Engineer: The target is a PaaI family thioesterase from Achromobacter: MYRNQQTGWAAQHKAALDRLAAGGGKPDIARPDQIAGMTGLQILHAMMAGELPYPPMNGTMNMTLAEADAGWAVFIGLPELRHCNPFGTIHGGWFSALLDSALGCAIQSALAQGRTYTTVELSVNIVRAASPSTGPLRAAATLVHNGKQIATAQARVEDENGKLYAHASTTCMVFDRRD

The starting design is a 94-residue minibinder: SLIKMEDGKLTFNRDENGLLTEIEVNVTYALKPGLTEEQKEAVRQDIKQDIKEDVAVLKEVAKRHPTLGSVTVTVKATLKFADGTTETYTESAN

Here is the predicted structure of the unmutated complex.
Amino acid sequence: MYRNQQTGWAAQHKAALDRLAAGGGKPDIARPDQIAGMTGLQILHAMMAGELPYPPMNGTMNMTLAEADAGWAVFIGLPELRHCNPFGTIHGGWFSALLDSALGCAIQSALAQGRTYTTVELSVNIVRAASPSTGPLRAAATLVHNGKQIATAQARVEDENGKLYAHASTTCMVFDRRD
Amino acid sequence: SLIKMEDGKLTFNRDENGLLTEIEVNVTYALKPGLTEEQKEAVRQDIKQDIKEDVAVLKEVAKRHPTLGSVTVTVKATLKFADGTTETYTESAN
């Protein structure tokens, strides 16, 4: 499997993983006491710093949260042979996981303390085939609507040359965490 | 915060062929006790505005799904006051 180690995005992917390791971060489920008192953005930043667990699926898909700010999130992935269909292109499910991760984080980044969300609708359009030789791909997501009970976001997957591979939108229910 | 969500559901209703027919939101908010009348009125106006915005957004969401025609979008919010009375606000569009 070939990876372009001279690109900024391959370096960004590695730097994000190095920050997780440096902070002692592990793949796991965050406990309620670990996130108590935190806004959605604080949770994302703590996860990126390795101070909270990060999603176990990130390792399976070789993707990670690379950037987050209020209403904005970027997941970066380096797809590999193990993410291909049997004809050598990257599986649509891999794109969907990358996009859903970015979309959810964009919504999470705007949530007040004690608020959470669940995805109710995810719509994905794949518009360009990729392979392991394509190199790093980024899903950049932006919040579109942040209501009291409904949030929506949109995202695009691009390579470093600006080519579009996929785009998506999500609709999530937003609610208070049960205590 | 002046309110707390007590219950909420967002549903995409589809016909037997999987085509979207309706997007439906039902939510209940409990208002904190001890609010002034000005605070209660501010909550009412904030909710009325929020559900109008939700309907507009959900109409755009509906366009991204297979449908045989128009999709009904309904957002209903119920406010429960500390004295146990309720008020329900509904916005809908096709």
């Amino acid at each position: 499997m070939y990876r372009n180690q001279q690109t900024g995005w391959a370096a960004q992917h590695k730097a994000a993983l190095d920050r997780l390791a440096a902070g002692g971060g592990k793949p796991d489920i965050a406990r309620p006491d670990q996130i108590a008192g935190m806004t959605g953005l604080q949770i994302l930043h703590a996860m990126m710093a390795g101070e909270l667990p990060y999603p176990p699926m990130n390792g399976t898909m070789n993707m990670t949260l690379a950037e987050a700010d209020a209403g904005w999130a970027v997941f970066i992935g380096l797809p590999e042979l193990r993410h291909c269909n049997p004809f050598g292109t990257i599986h649509g499910g891999w794109f969907s996981a990358l996009l859903d991760s970015a979309l959810g984080c964009a919504i999470q980044s705007a949530l007040a303390q004690g608020r959470t969300y669940t995805t109710v609708e995810l719509s994905v359009n794949i518009v360009r085939a990729a392979s392991p030789s394509t190199g790093p791909l980024r899903a950049a997501a932006t919040l579109v609507h942040n209501g009291k009970q409904i949030a929506t976001a949109q995202a695009r997957v691009e390579d470093e040359n600006g080519k579009l591979y996929a785009h998506a939108s999500t609709t999530c229910m937003v609610f208070d965490r049960r205590d | 915060s002046l309110i707390k969500m007590e219950d909420g559901k967002l549903t995409f209703n589809r016909d037997e062929n999987g085509l979207l027919t309706e997007i439906e939101v039902n939510v209940t908010y409990a208002l904190k006790p001890g609010l002034t009348e000005e605070q209660k009125e501010a909550v009412r106006q904030d909710i009325k505005q929020d559900i109008k915005e939700d309907v507009a957004v959900l109409k755009e969401v509906a366009k991204r799904h297979p449908t045989l025609g128009s999709v009904t979008v309904t957002v209903k919010a119920t406010l429960k006051f500390a004295d146990g009375t309720t008020e329900t606000y509904t916005e809908s569009a096709n």

How does it sit?

Analyst: All structures and outcomes discussed here are computed predictions, with no measurements behind them. The binder lays two strands and a helix against a mostly beta-strand surface. On its first strand, Met5, Leu10 and Phe12 cover a largely hydrophobic patch including target Val120, Ile150, Met173 and Phe175. Its second strand meets target Gln149 and Ile150. Along its helix, Asp46, Asp50, Asp54 and Arg64 make polar contacts running from target Lys148 and Gln149 to His145, Glu121 and Ser169.

Engineer: Is the interaction likely to be reinforced by Lys4Asn with Gly8Ile?

Analyst: No, likely undermined. On the first strand, position 4 only grazes target Asp176 either way. The new Ile8 rests against target Gln149, Met173 and Phe175, but binder Met5 loses target Gln149, and binder Phe12 loses target Val120 and Glu121. Added bulk may displace existing contacts, though the two substitutions cannot be judged separately.

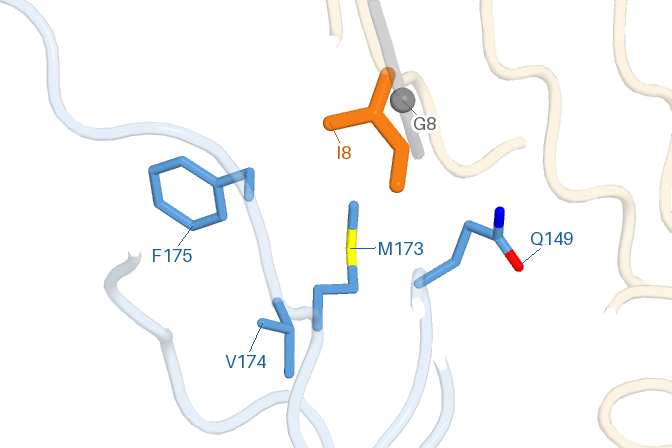
Gly8Ile, with the old residue gray, the new one orange, and target Gln149, Met173 and Phe175 blue. Only one of the repeated predictions is pictured each time, with dashes for its possible hydrogen bonds; a bond that most other predictions lack is treated as absent in the text.

Engineer: Does Tyr29Trp strengthen binding?

Analyst: Yes, it strengthens predicted binding. On the second strand, tyrosine hydrogen-bonds to target Gln149, whereas tryptophan lies against both Lys148 and Gln149. Its broader ring plausibly covers more of those long side chains. This variant becomes the parent sequence.

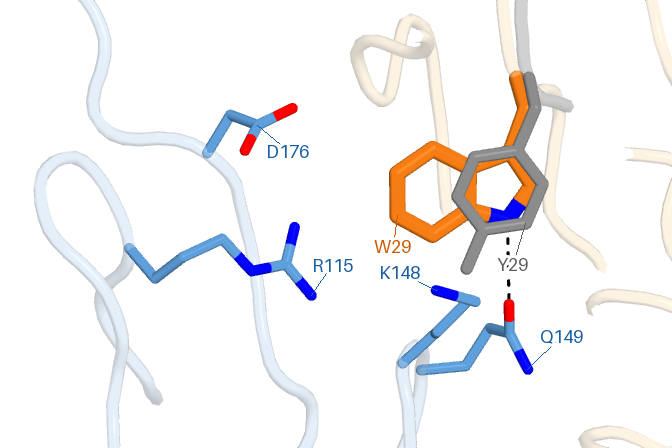
Tyr29Trp beside target Lys148 and Gln149.

Engineer: Is it correct to say that Val61Pro outperforms the parent sequence?

Analyst: No, it is predicted to underperform by a wide margin. Valine only brushes the target, while proline settles against target Glu121. However, binder Met5, Phe12 and Trp29 lose contact with target Met173, Glu121 and Gln149, respectively. Proline cannot donate a backbone hydrogen bond and probably distorts the helix here.

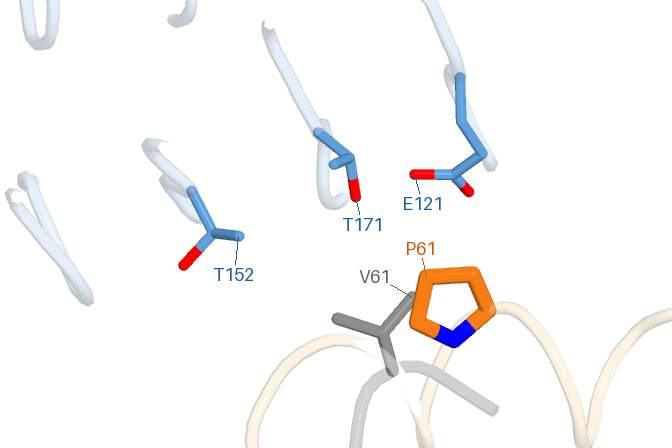
Val61Pro near target Glu121, Thr152 and Thr171.

Engineer: Is Met5Leu expected to increase affinity?

Analyst: No, a large decrease is expected. Leucine keeps the backbone hydrogen bond to target Asp176 and the contact with Phe175, but loses Gln149 and Met173. Methionine's longer, unbranched chain seems better able to span this patch.

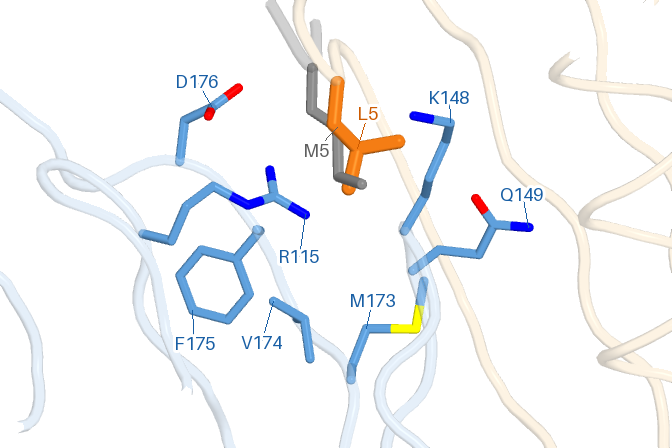
Met5Leu among target Gln149, Met173, Phe175 and Asp176.

Engineer: Does Trp29Tyr with Asp50Glu make the binder stickier?

Analyst: No, less sticky in the prediction. Binder Tyr29 hydrogen-bonds to target Gln149 but gives up Lys148. On the helix, Glu50 still holds target Lys148 but lacks aspartate's hydrogen bond to Gln149, and binder Asp54 loses its bond to target His145. Undoing the favorable tryptophan probably contributes, so glutamate's own effect is uncertain.

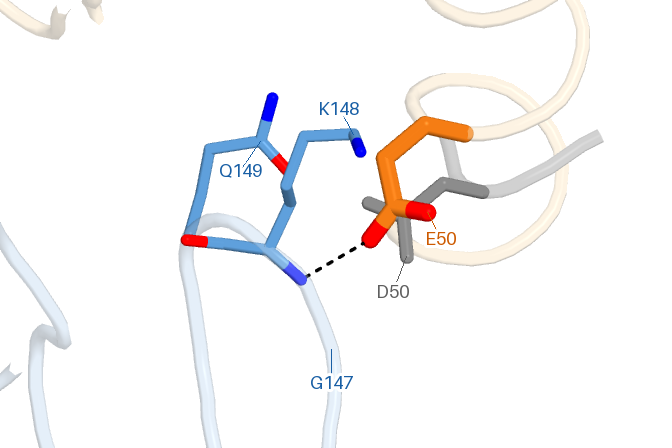
Asp50Glu beside target Gly147, Lys148 and Gln149.

Engineer: Is the interaction likely to be reinforced by Leu10Phe with Leu58Arg?

Analyst: No, likely severely undermined. In the parent sequence, strand residue Leu10 touches target Val120 and Met173, and helix residue Leu58 touches target Ile150. The variant cannot be placed reliably, so its contacts are unknown. Either a bulky ring or a charge could disrupt this hydrophobic region.

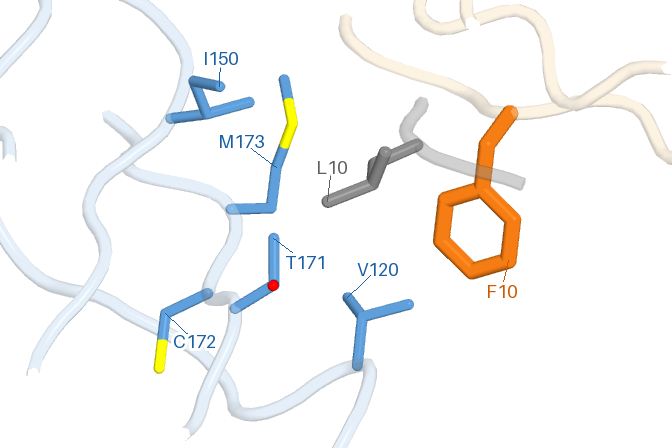
Leu10Phe, laid onto the earlier design's pose, near target Val120, Ile150 and Met173.

Engineer: Does Val61His strengthen binding?

Analyst: No, predicted binding gets much weaker. Histidine reaches further than valine and hydrogen-bonds to target Glu121 and Ser169. Meanwhile, binder Met5 and Leu10 both lose target Met173, and Met5 also loses target Gln149. As with proline, a local gain appears to cost the first strand its fit.

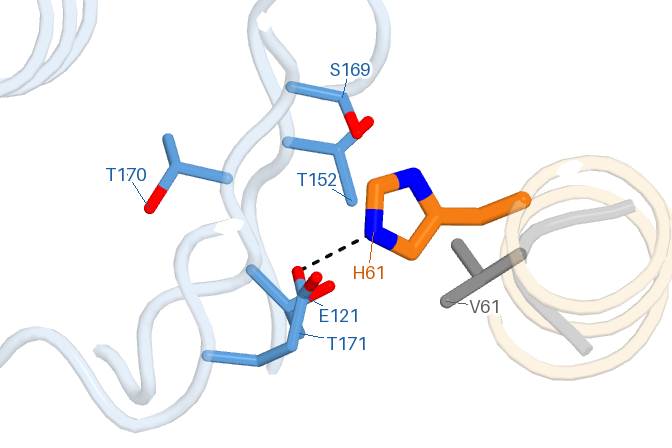
Val61His near target Glu121 and Ser169.

Engineer: Is it fair to say that Val57Phe outperforms the parent sequence?

Analyst: No, predicted performance is on par, so valine stays. This helix position keeps target His145 and trades Thr152 for Val144. Binder Val25 gains target Ile150 while binder Met5 loses target Gln149, so the changes may cancel.

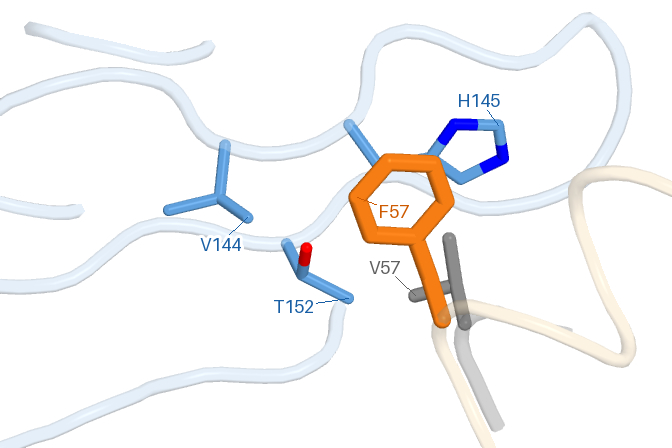
Val57Phe beside target Val144, His145 and Thr152.

Engineer: Is Glu53Asp expected to increase affinity?

Analyst: No real change is expected. Either acidic side chain on the helix merely skims target His145, so shortening it probably matters little.

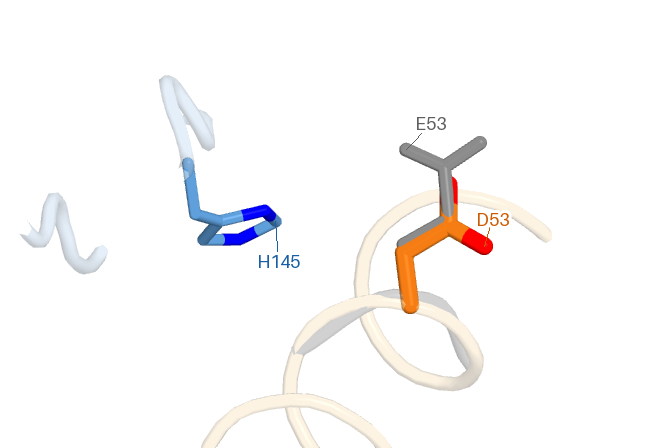
Glu53Asp near target His145.

Engineer: Does Ile47Lys make the binder stickier?

Analyst: No, about equally sticky as modelled, so isoleucine stays. This helix position exchanges contact with target Lys148 for a hydrogen bond to Gln149, while binder Asp50 loses its bond to the backbone of target Lys148. It looks like an even trade.

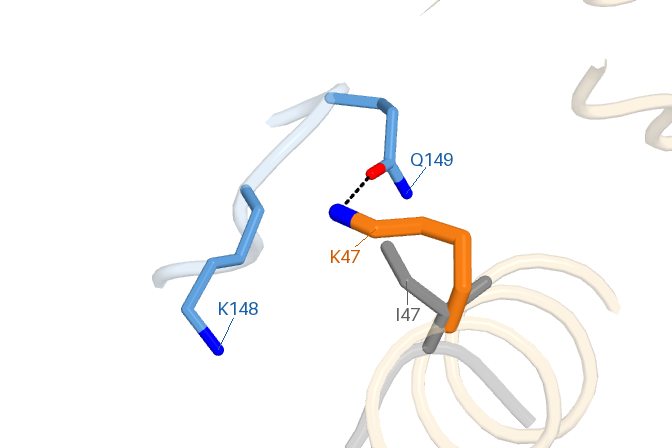
Ile47Lys beside target Lys148 and Gln149.

Engineer: Is the interaction likely to be reinforced by Leu58Ile?

Analyst: No, likely greatly undermined. Both isomers touch target Ile150, but binder Met5 loses target Gln149 and Met173, and binder Phe12 loses target Val120. Isoleucine branches next to the backbone, which may alter how the helix supports the first strand.

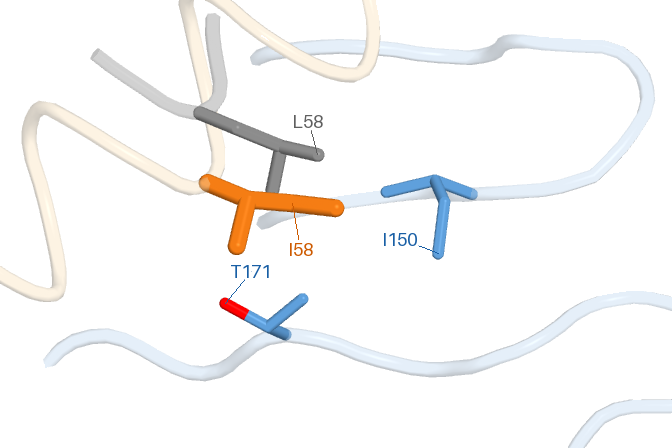
Leu58Ile near target Ile150 and Thr171.

Engineer: Does Val57Ala strengthen binding?

Analyst: Yes, computed binding strengthens, and this variant becomes the parent sequence. Alanine keeps target His145 and releases Thr152, while binder Val25 gains target Ile150. Phenylalanine brings that gain too, but alanine does so without costing binder Met5 a contact. Its preference for helices may also help.

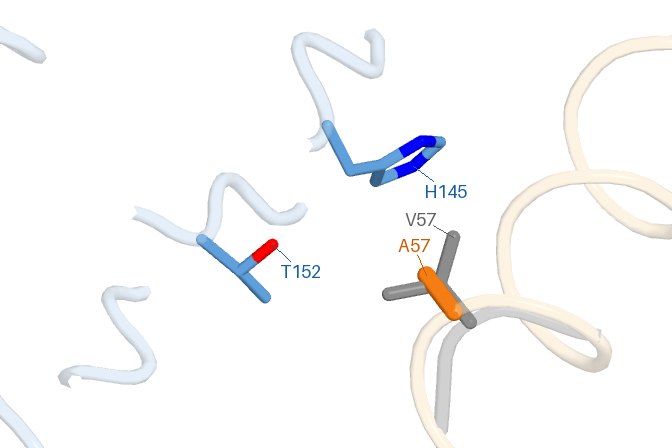
Val57Ala beside target His145 and Thr152.

Engineer: On this new background, is it correct that Glu53Asp outperforms the parent sequence?

Analyst: No, predicted performance is again on par. Neither residue makes more than glancing contact with target His145, and glutamate stays.

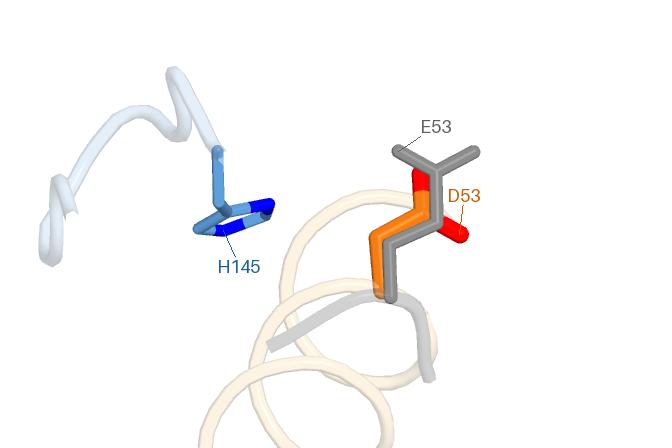
Glu53Asp shown with target His145.

Engineer: Is Leu10Ala with Ala57Ile expected to increase affinity?

Analyst: No, a large decrease is expected. Binder Ala10 retains target Val120 and Met173 but no longer reaches Ile150, while binder position 57 still meets target His145. Binder Phe12 and Leu58 also lose target Val120 and Ile150, respectively. A hydrophobic gap, renewed branching on the helix, or both could be responsible.

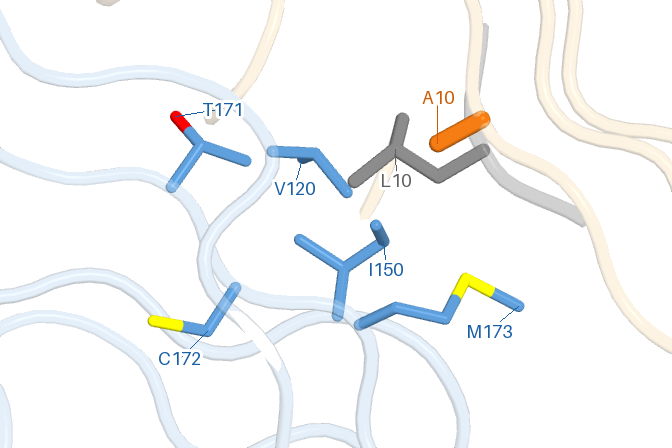
Leu10Ala among target Val120, Ile150 and Met173.

Engineer: Does Asp50Ser with Leu68Gly make the binder stickier?

Analyst: Yes, it is predicted to be stickier, and both substitutions enter the parent sequence. Serine still touches target Lys148 and hydrogen-bonds to Gln149, but drops the bond to the Lys148 backbone. Binder position 68, in a loop, has no lasting target contact either way. Binder Lys4, Met5 and Leu10 gain target Asp176, Val174 and Thr171, respectively, while binder Trp29 and Asp54 lose hydrogen bonds to target Gln149. The first strand may sit more snugly, though neither substitution can take sole credit.

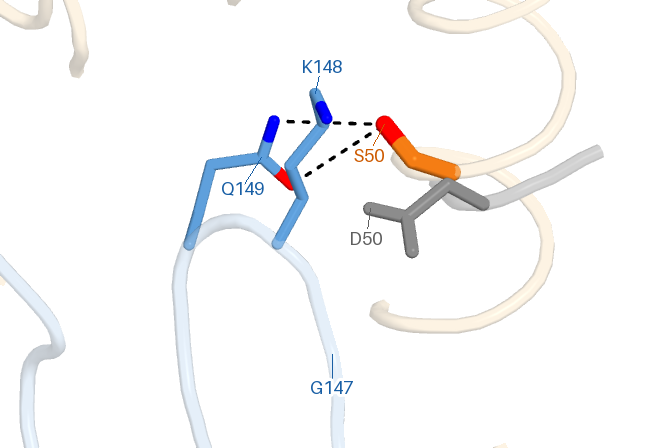
Asp50Ser beside target Gly147, Lys148 and Gln149.

Engineer: Is the interaction likely to be reinforced by Lys9Arg?

Analyst: No, likely left as is, so lysine stays. Both side chains carry a positive charge, and from this first-strand position they scarcely reach target Met173.

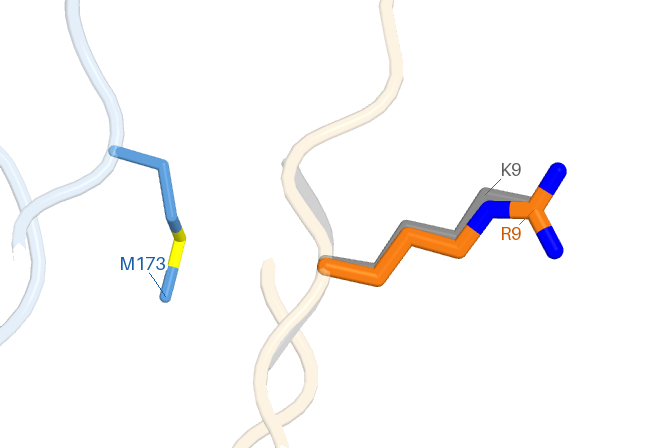
Lys9Arg near target Met173.

Engineer: Which design comes out best overall?

Analyst: The one carrying Tyr29Trp, Asp50Ser, Val57Ala and Leu68Gly. It is predicted to bind far better than the starting design, with a confidently modelled interface.

Its sequence is: SLIKMEDGKLTFNRDENGLLTEIEVNVTWALKPGLTEEQKEAVRQDIKQSIKEDVAALKEVAKRHPTGGSVTVTVKATLKFADGTTETYTESAN

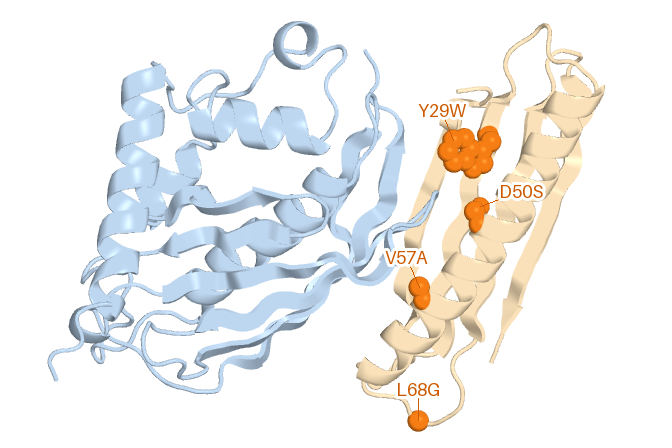
The final complex, with the target pale blue, the binder pale orange, and side chains that differ from the start as orange spheres.

Engineer: What does this target want from a binder?

Analyst: The predictions favor a closely fitted hydrophobic surface over target Val120, Ile150, Met173 and Phe175. The binder supplies it with flexible methionine at 5, leucines at 10 and 58, valine at 25 and phenylalanine at 12. Around target Lys148 and Gln149, they favor a broad aromatic ring at binder position 29, accompanied in the best design by the Asp46 salt bridge and a small hydrogen-bonding residue at 50. Alanine at 57 suits the spot beside target His145. Binder Asp54, Arg64 and His65 provide hydrogen bonds, though no variant tests them.

The predictions disfavor proline or histidine at 61, and even the conservative Met5Leu and Leu58Ile, while similar swaps at peripheral positions 9 and 53 change little. Above all, they argue against gaining a local contact at the expense of the first strand's hold on the hydrophobic patch.